A valine sat on an exposed strand of our target, where a partner could meet both its backbone and its side chain, with a helix running alongside. The target was a bacterial protein containing a HicB-like antitoxin domain, and the partner was a 93-residue minibinder. Every structure here was a model, and every effect on binding came from calculation rather than experiment.

The target read: MKRTIKAFIHKSDTHYVAECLEISVVTQGKTLDETIANLQEAVGLHLEGEDPAEFGLAPHPTLLVTIELESRVA

The starting binder read: MKKKRLTILIDVSVEELLKAPDAFEYLYSLADEFLKERGIENYNIEKIQFILKNEEGKPVFLSKDEETFEKKIKAHPKGRVKAIFSIIYEEEQ

Computed backbone of the complex, before any changes:
Amino acid sequence: MKRTIKAFIHKSDTHYVAECLEISVVTQGKTLDETIANLQEAVGLHLEGEDPAEFGLAPHPTLLVTIELESRVA
Amino acid sequence: MKKKRLTILIDVSVEELLKAPDAFEYLYSLADEFLKERGIENYNIEKIQFILKNEEGKPVFLSKDEETFEKKIKAHPKGRVKAIFSIIYEEEQ
């Protein structure tokens, strides 16, 4: 049983998109902070009333978020 | 074909919702656009949940009932609505 849910955040056009690996949850936001908050809420609601074991998850899993950022390469 | 589930969260200001002729239809259109950008054009909405947050970011109870929903968002014109769509779709590829 996995103790973490992995998620990726990347920038798309004028917003960020967050996607989970272990569960089918996707959201977006205009800032990184908004996107993380929306991701946390979406994951919480996705698992509410569900058995985490159906997703291969331990109880009360944590989020591990990888964020893809543009480098400041001139 | 395989049935898949996806949860999406649409976050929008109450000001934007109130500018639309129908707040529910606008929320559905935002969800539809988001799903189409992901290549999902044929889907069924299994469940919708709404969270209204006032201008201080605190949650306010929000019913799925259309009449109550519209009264509540009008009471919080500087708030935000988070609409959580639980959808089912068939993967074609």
């Amino acid at each position: 049983m996995k103790r973490t849910i992995k998620a990726f955040i990347h920038k798309s056009d004028t917003h960020y998109v967050a996607e989970c690996l272990e569960i089918s949850v996707v959201t977006q936001g205009k800032t990184l902070d908004e996107t993380i908050a929306n991701l946390q809420e979406a994951v919480g609601l996705h698992l509410e009333g569900e058995d985490p074991a159906e997703f291969g998850l331990a109880p009360h899993p944590t989020l591990l978020v990888t964020i893809e950022l543009e480098s400041r390469v001139a | 074909m395989k049935k898949k589930r996806l949860t999406i969260l649409i976050d929008v200001s109450v000001e934007e919702l109130l500018k639309a002729p129908d707040a529910f239809e606008y929320l559905y259109s935002l969800a539809d656009e988001f799903l189409k950008e992901r290549g999902i054009e044929n889907y069924n909405i299994e469940k919708i949940q709404f969270i209204l947050k006032n201008e201080e970011g605190k949650p306010v109870f929000l019913s799925k009932d259309e009449e109550t929903f519209e009264k509540k968002i009008k009471a919080h014109p500087k708030g935000r609505v988070k609409a959580i769509f639980s959808i089912i779709y068939e993967e074609e590829q």

That valine was the target's V26. The binder's first strand paired with it and with S24 through the backbones of T7 and L9, while the binder's second helix reached across with F34 and R38. All substitutions were in the binder, and each variant was compared with the working design, the best one so far.

We begin with L9K+R38T. L9 rested against the target's helix at N38 and A42, and R38 formed a salt bridge with the target's E19 and leaned on V26. With these substitutions, the binder was predicted to bind less strongly, and the starting design stayed. No reliable bound arrangement emerged. A charge in a hydrophobic spot or the missing salt bridge could each have been responsible.

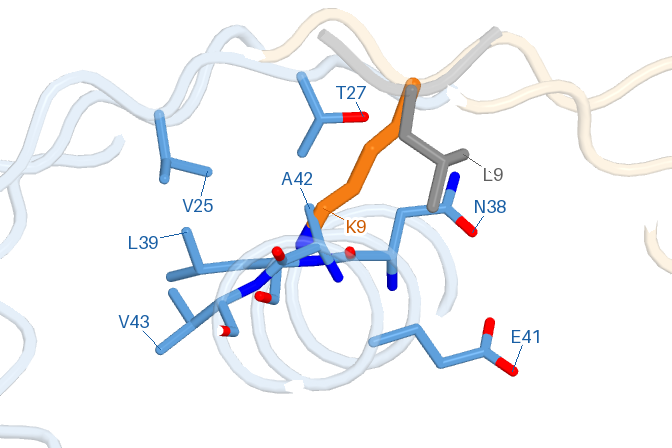
L9K, with the variant laid onto the earlier design's pose, is shown near target N38, E41 and A42, with the old side chain gray, the new one orange and the target's residues blue. These views use one predicted model apiece and draw its polar contacts as dashes; a bond that most other predictions lack is treated as absent in the text.

In L6A+I51V, the leucine had lain across the target's S24, V25 and V26, while the isoleucine, on the second strand, only grazed E41 and L45. After this pair, the binder likely bound far tighter, and the variant became the working design. A6 touched just S24, and V51 made no lasting contact. Elsewhere, binder R5 traded its hydrogen bond to S24 for one to the H46 backbone and a salt bridge with E50. Binder D11 gained a backbone hydrogen bond to Q28 and escaped the like charge of target E34, though binder K53 lost its salt bridge with E41. Less bulk may have let the strand settle better, but neither substitution could be credited alone.

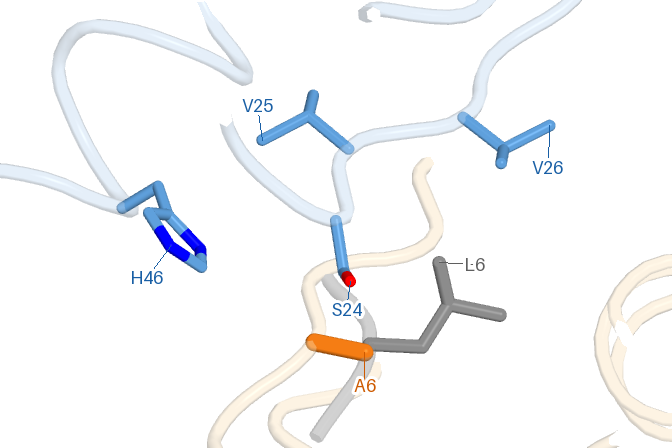
L6A is shown with target S24, V25, V26 and H46.

L9E put an acid in place of the leucine, which now touched the target's E41 as well as N38 and A42. Predicted affinity was greatly reduced, and the working design stood. The model could not place this variant with confidence. A carboxylate is costly to bury, presumably more so beside E41.

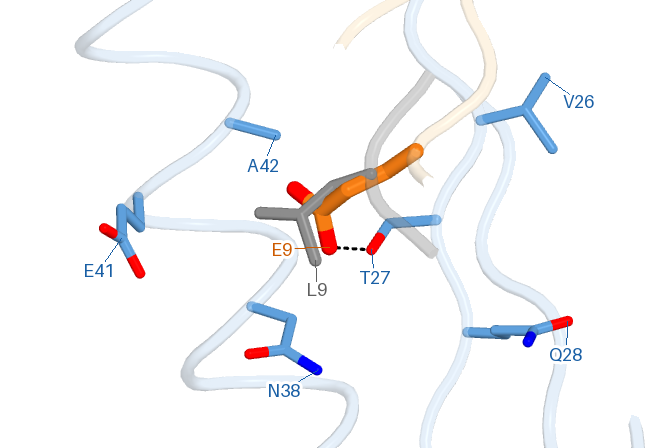
L9E is shown among target V26, T27, N38, E41 and A42.

L9Q offered a neutral amide at the same spot between the target's strand and helix. Here computed binding went down sharply, so the leucine stayed. Again there was no dependable pose, which suggested that polarity was unwelcome even without a charge.

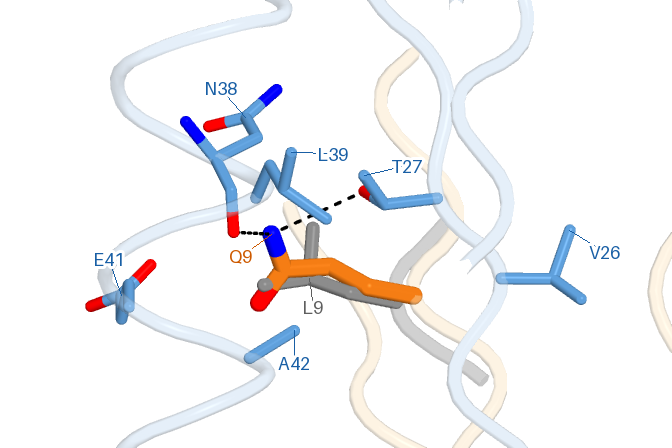
L9Q is shown beside target T27, N38, E41 and A42.

L9T tried a short, branched residue that generally suits strands, where leucine had reached the target's N38, E41 and A42. So substituted, the binder was expected to bind far less strongly, and it was set aside. Its placement was uncertain too. All the replacements had been more polar than leucine, so the site probably wanted a hydrophobic side chain to fill it.

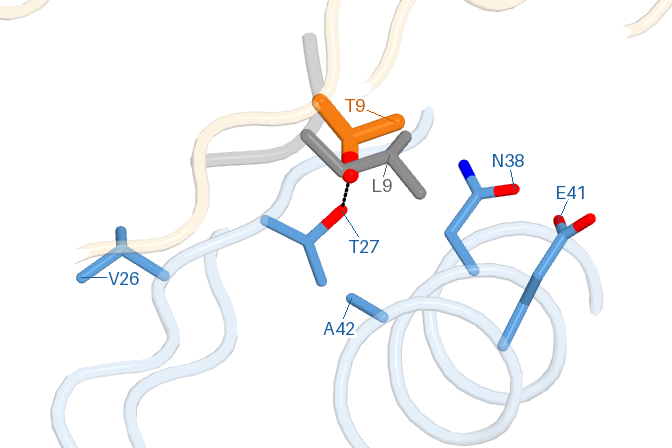
L9T is shown with target V26, T27, N38 and A42.

R80P changed a residue on the binder's fourth strand that merely brushed the target's K30. After this substitution, the binder likely bound much more loosely, and R80 remained. No convincing complex was found. So faint a contact hardly explained that, but proline lacks a backbone amide hydrogen and may have disrupted the binder's own sheet.

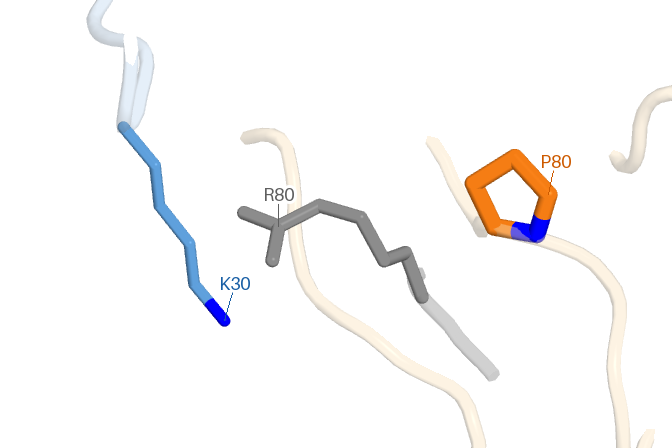
R80P is shown near target K30.

Next came I10T+K82N. I10 scarcely reached the target's Q28, while K82, on the fourth strand, hydrogen-bonded to target N38 and formed a salt bridge with E41. Modelled affinity fell a long way, and neither substitution was kept. The pose was unresolved. Asparagine could not supply lysine's charge or reach, though the more polar residue at position 10 may also have unsettled the binder.

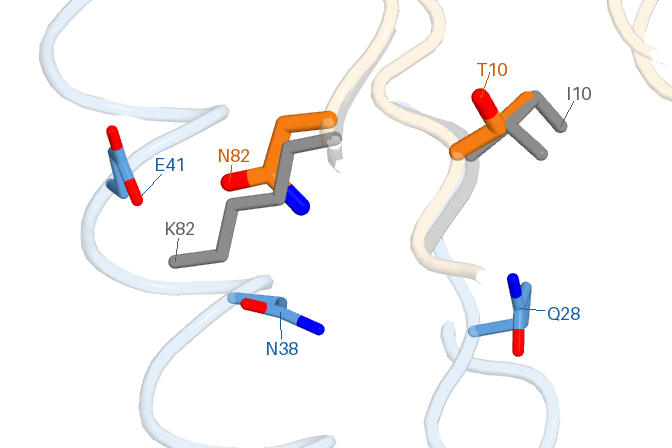
K82N and I10T are shown with target Q28, N38 and E41.

A6K replaced the small alanine against the target's S24 with a long, charged side chain. Predicted binding went down steeply, so the alanine stayed. The variant had no trustworthy pose, perhaps because lysine crowded the place where the strands paired.

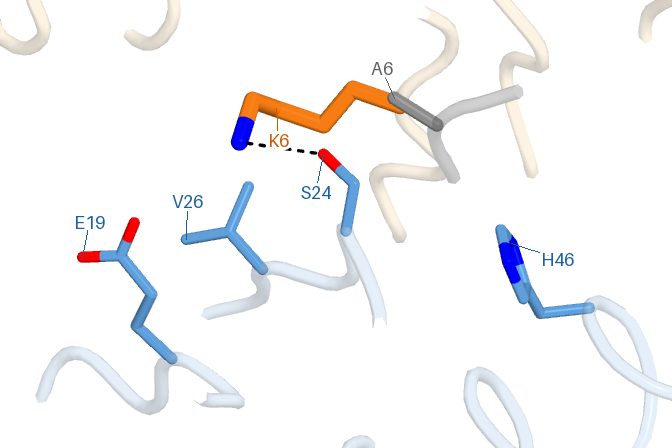
A6K is shown with target E19, S24, V26 and H46.

In R38H+K47G, the arginine had held the target's E19, the backbone of C20 and the side of V26, while K47, on the second strand, had no regular partner on the target. With this pair, the binder was predicted to bind far less strongly, and the working design held. H38 still touched E19, but a hydrogen bond replaced the salt bridge, and binder R5 lost its salt bridge with E50. Histidine was probably too short and too weakly charged, although glycine could also have loosened the sheet.

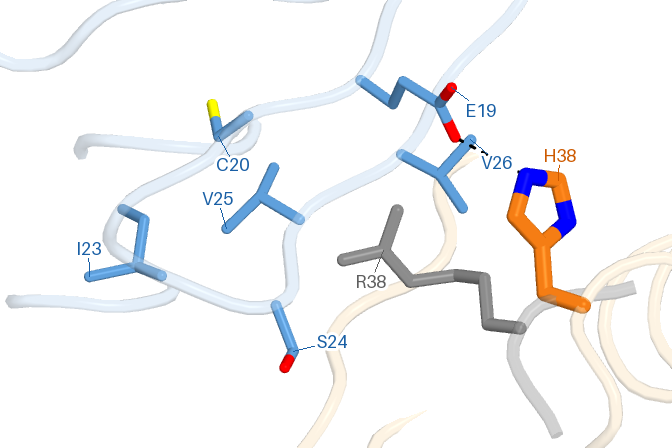
R38H is shown with target E19, C20 and V26.

R5H+K82E altered the binder's partners for the target's acids: R5 had engaged E50 and the H46 backbone, and K82 had engaged E41 and N38. Afterward the binder likely bound much more loosely, and both originals were retained. H5 only skimmed S24 and H46, while E82 put a negative charge near E41. Lost attraction and new repulsion plausibly both contributed.

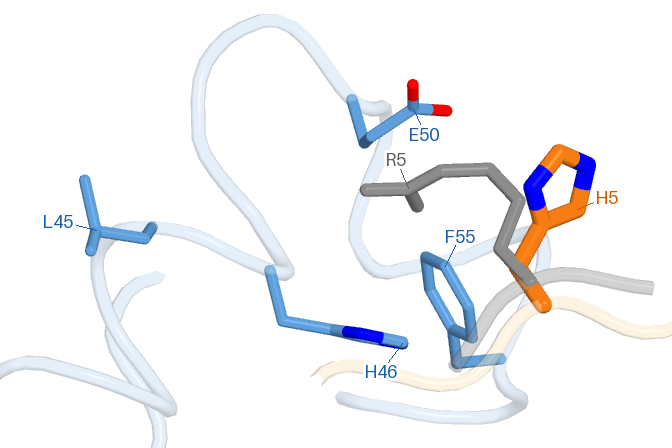
R5H is shown with target L45, H46, E50 and F55.

I8V+L62V trimmed hydrophobic residues on the first and third strands. I8 had lightly touched the target's V26, and L62 had no persistent target contact. Predicted affinity improved, and this became the working design. The valines made essentially the same contacts as before, so the interface did not explain the gain.

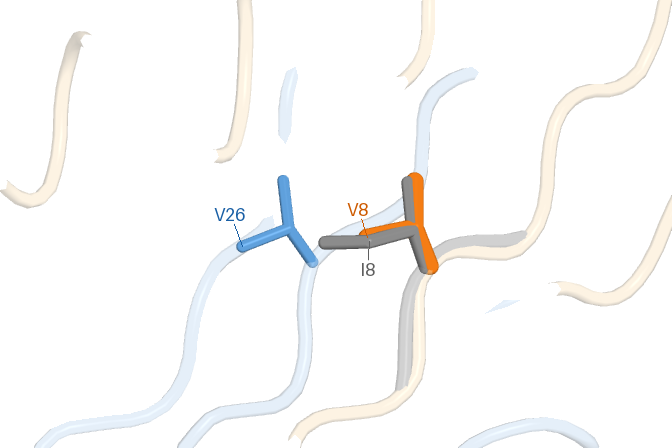
I8V is shown beside target V26.

R38L+Y89S replaced the arginine that held the target's E19, C20 and V26, along with a fourth-strand tyrosine that hydrogen-bonded to S24. Computed binding went down, and the pair was dropped. L38 lay against E19 and V26, and binder V8 now pressed on V26, but S89 no longer reached the target. The hydrophobic contact apparently did not repay the lost polar bonds.

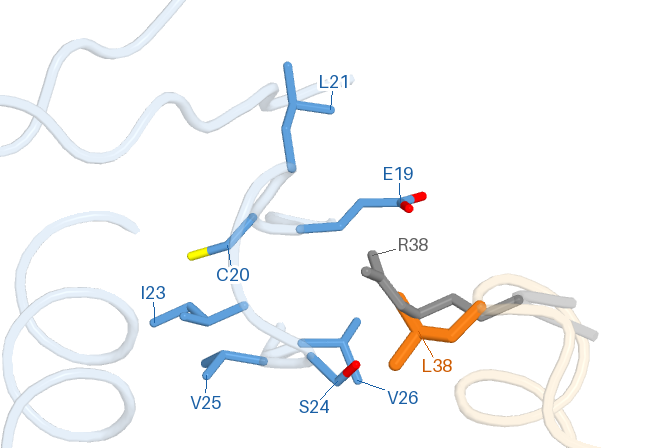
R38L is shown with target E19, C20 and V26.

In F34W+I84V, the phenylalanine had covered the target's V17, V26 and Q28, and the fourth-strand isoleucine had rested on L45. Carrying these, the binder was expected to bind far less strongly, so the working design stayed. W34 kept V17 and V26 but lost Q28, V84 still met L45, and binder R38 lost its hydrogen bond to C20. The larger ring may have shifted the binder's helix, though the smaller valine could have shared the blame.

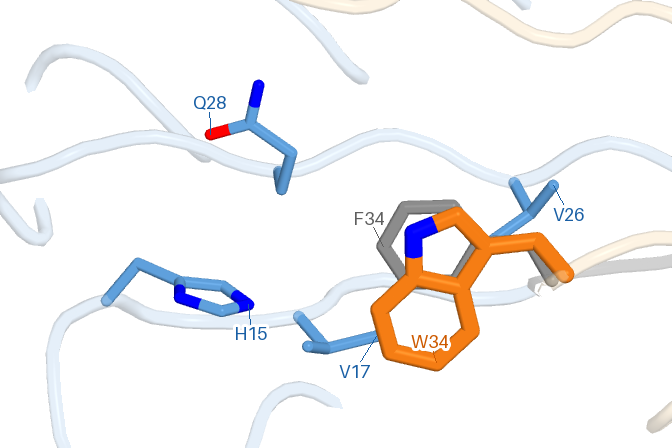
F34W is shown with target V17, V26 and Q28.

A6D+L9Q changed both the alanine against the target's S24 and the leucine against its helix. After this, the binder likely bound much more loosely, and neither was adopted. No pose could be trusted. L9Q had done the same alone, so little could be learned about the aspartate.

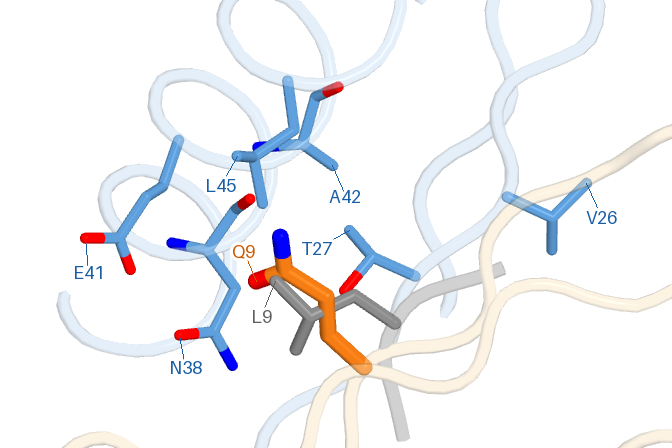
L9Q is shown with target V26, N38, E41, A42 and L45.

F34L exchanged the ring over the target's V17, V26 and Q28 for a smaller aliphatic side chain. Modelled affinity improved, and the substitution entered the working design. L34 kept those partners and added T27. Leucine seemed to fit this surface of the sheet more closely than either aromatic residue.

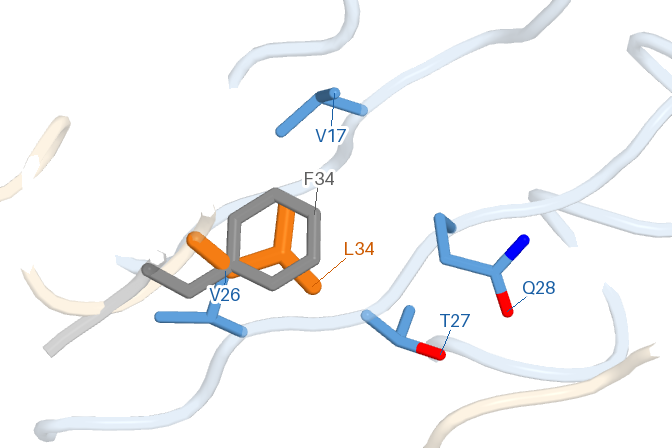
F34L is shown with target V17, V26, T27 and Q28.

R38E reversed the charge of the arginine, which now bound the target's E19 and the backbones of C20 and I23. Predicted binding went down, and arginine stayed. E38 lay against E19 and V26, setting acid beside acid. As a lone substitution, it gave the clearest sign that arginine's charge and hydrogen bonding mattered here.

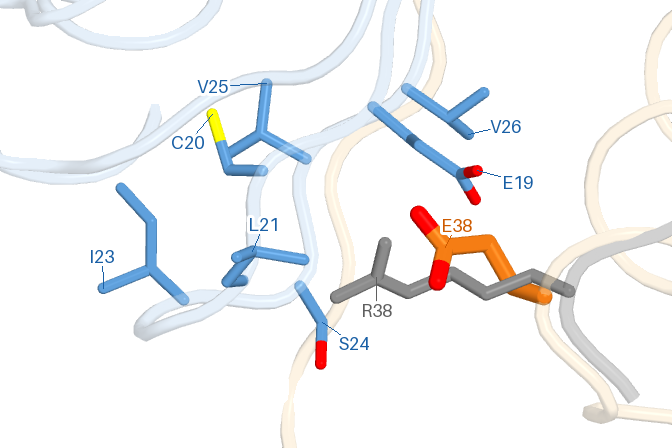
R38E is shown with target E19, C20, I23 and V26.

A6S+R38L added a hydroxyl to the alanine touching the target's S24 and removed the arginine's hold on E19, C20 and I23. With both, the binder was predicted to bind far less strongly, and they were not kept. S6 hydrogen-bonded to S24, and L38 met V17 and V26. Binder K4 gained contact with S24, E37 a hydrogen bond to S12, and K53 a salt bridge with E41, but R5 let go of H46 and E50. The new contacts apparently could not replace those of the arginines.

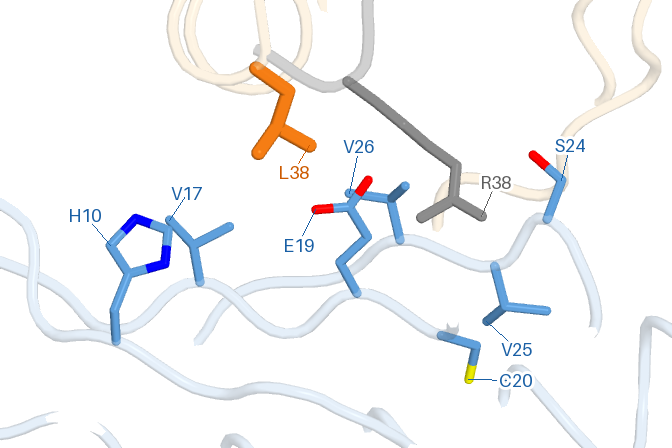
R38L is shown with target V17, E19, C20 and V26.

The best design overall carried L6A+I8V+F34L+I51V+L62V. It had a confidently modelled interface and was predicted to bind far more strongly than the start.

Its sequence read: MKKKRATVLIDVSVEELLKAPDAFEYLYSLADELLKERGIENYNIEKIQFVLKNEEGKPVFVSKDEETFEKKIKAHPKGRVKAIFSIIYEEEQ

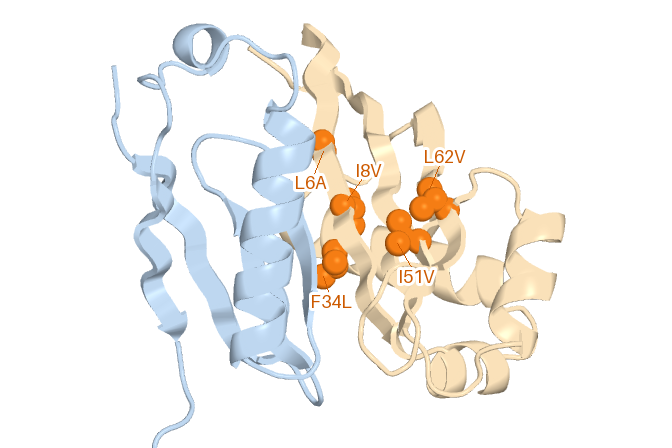
The whole final complex is shown with the target pale blue, the binder pale orange and the side chains that differ from the start as orange spheres.

So what did this target want? The predictions favored a binder strand paired with the target's S24 to Q28 through T7, L9 and D11, with leucine at position 9 against the target's helix and a small alanine at position 6. They favored leucine over an aromatic ring at binder position 34, covering target V17 and V26. Around that center they favored long, positive side chains facing the target's acids: R38 for E19 and, on less direct evidence, R5 for E50 and K82 for E41. Binder I84 on target L45 and Y89 on S24 completed the interface, though neither was tested alone. They disfavored polar residues at position 9, lysine at position 6, proline at position 80, and acids facing the target's glutamates.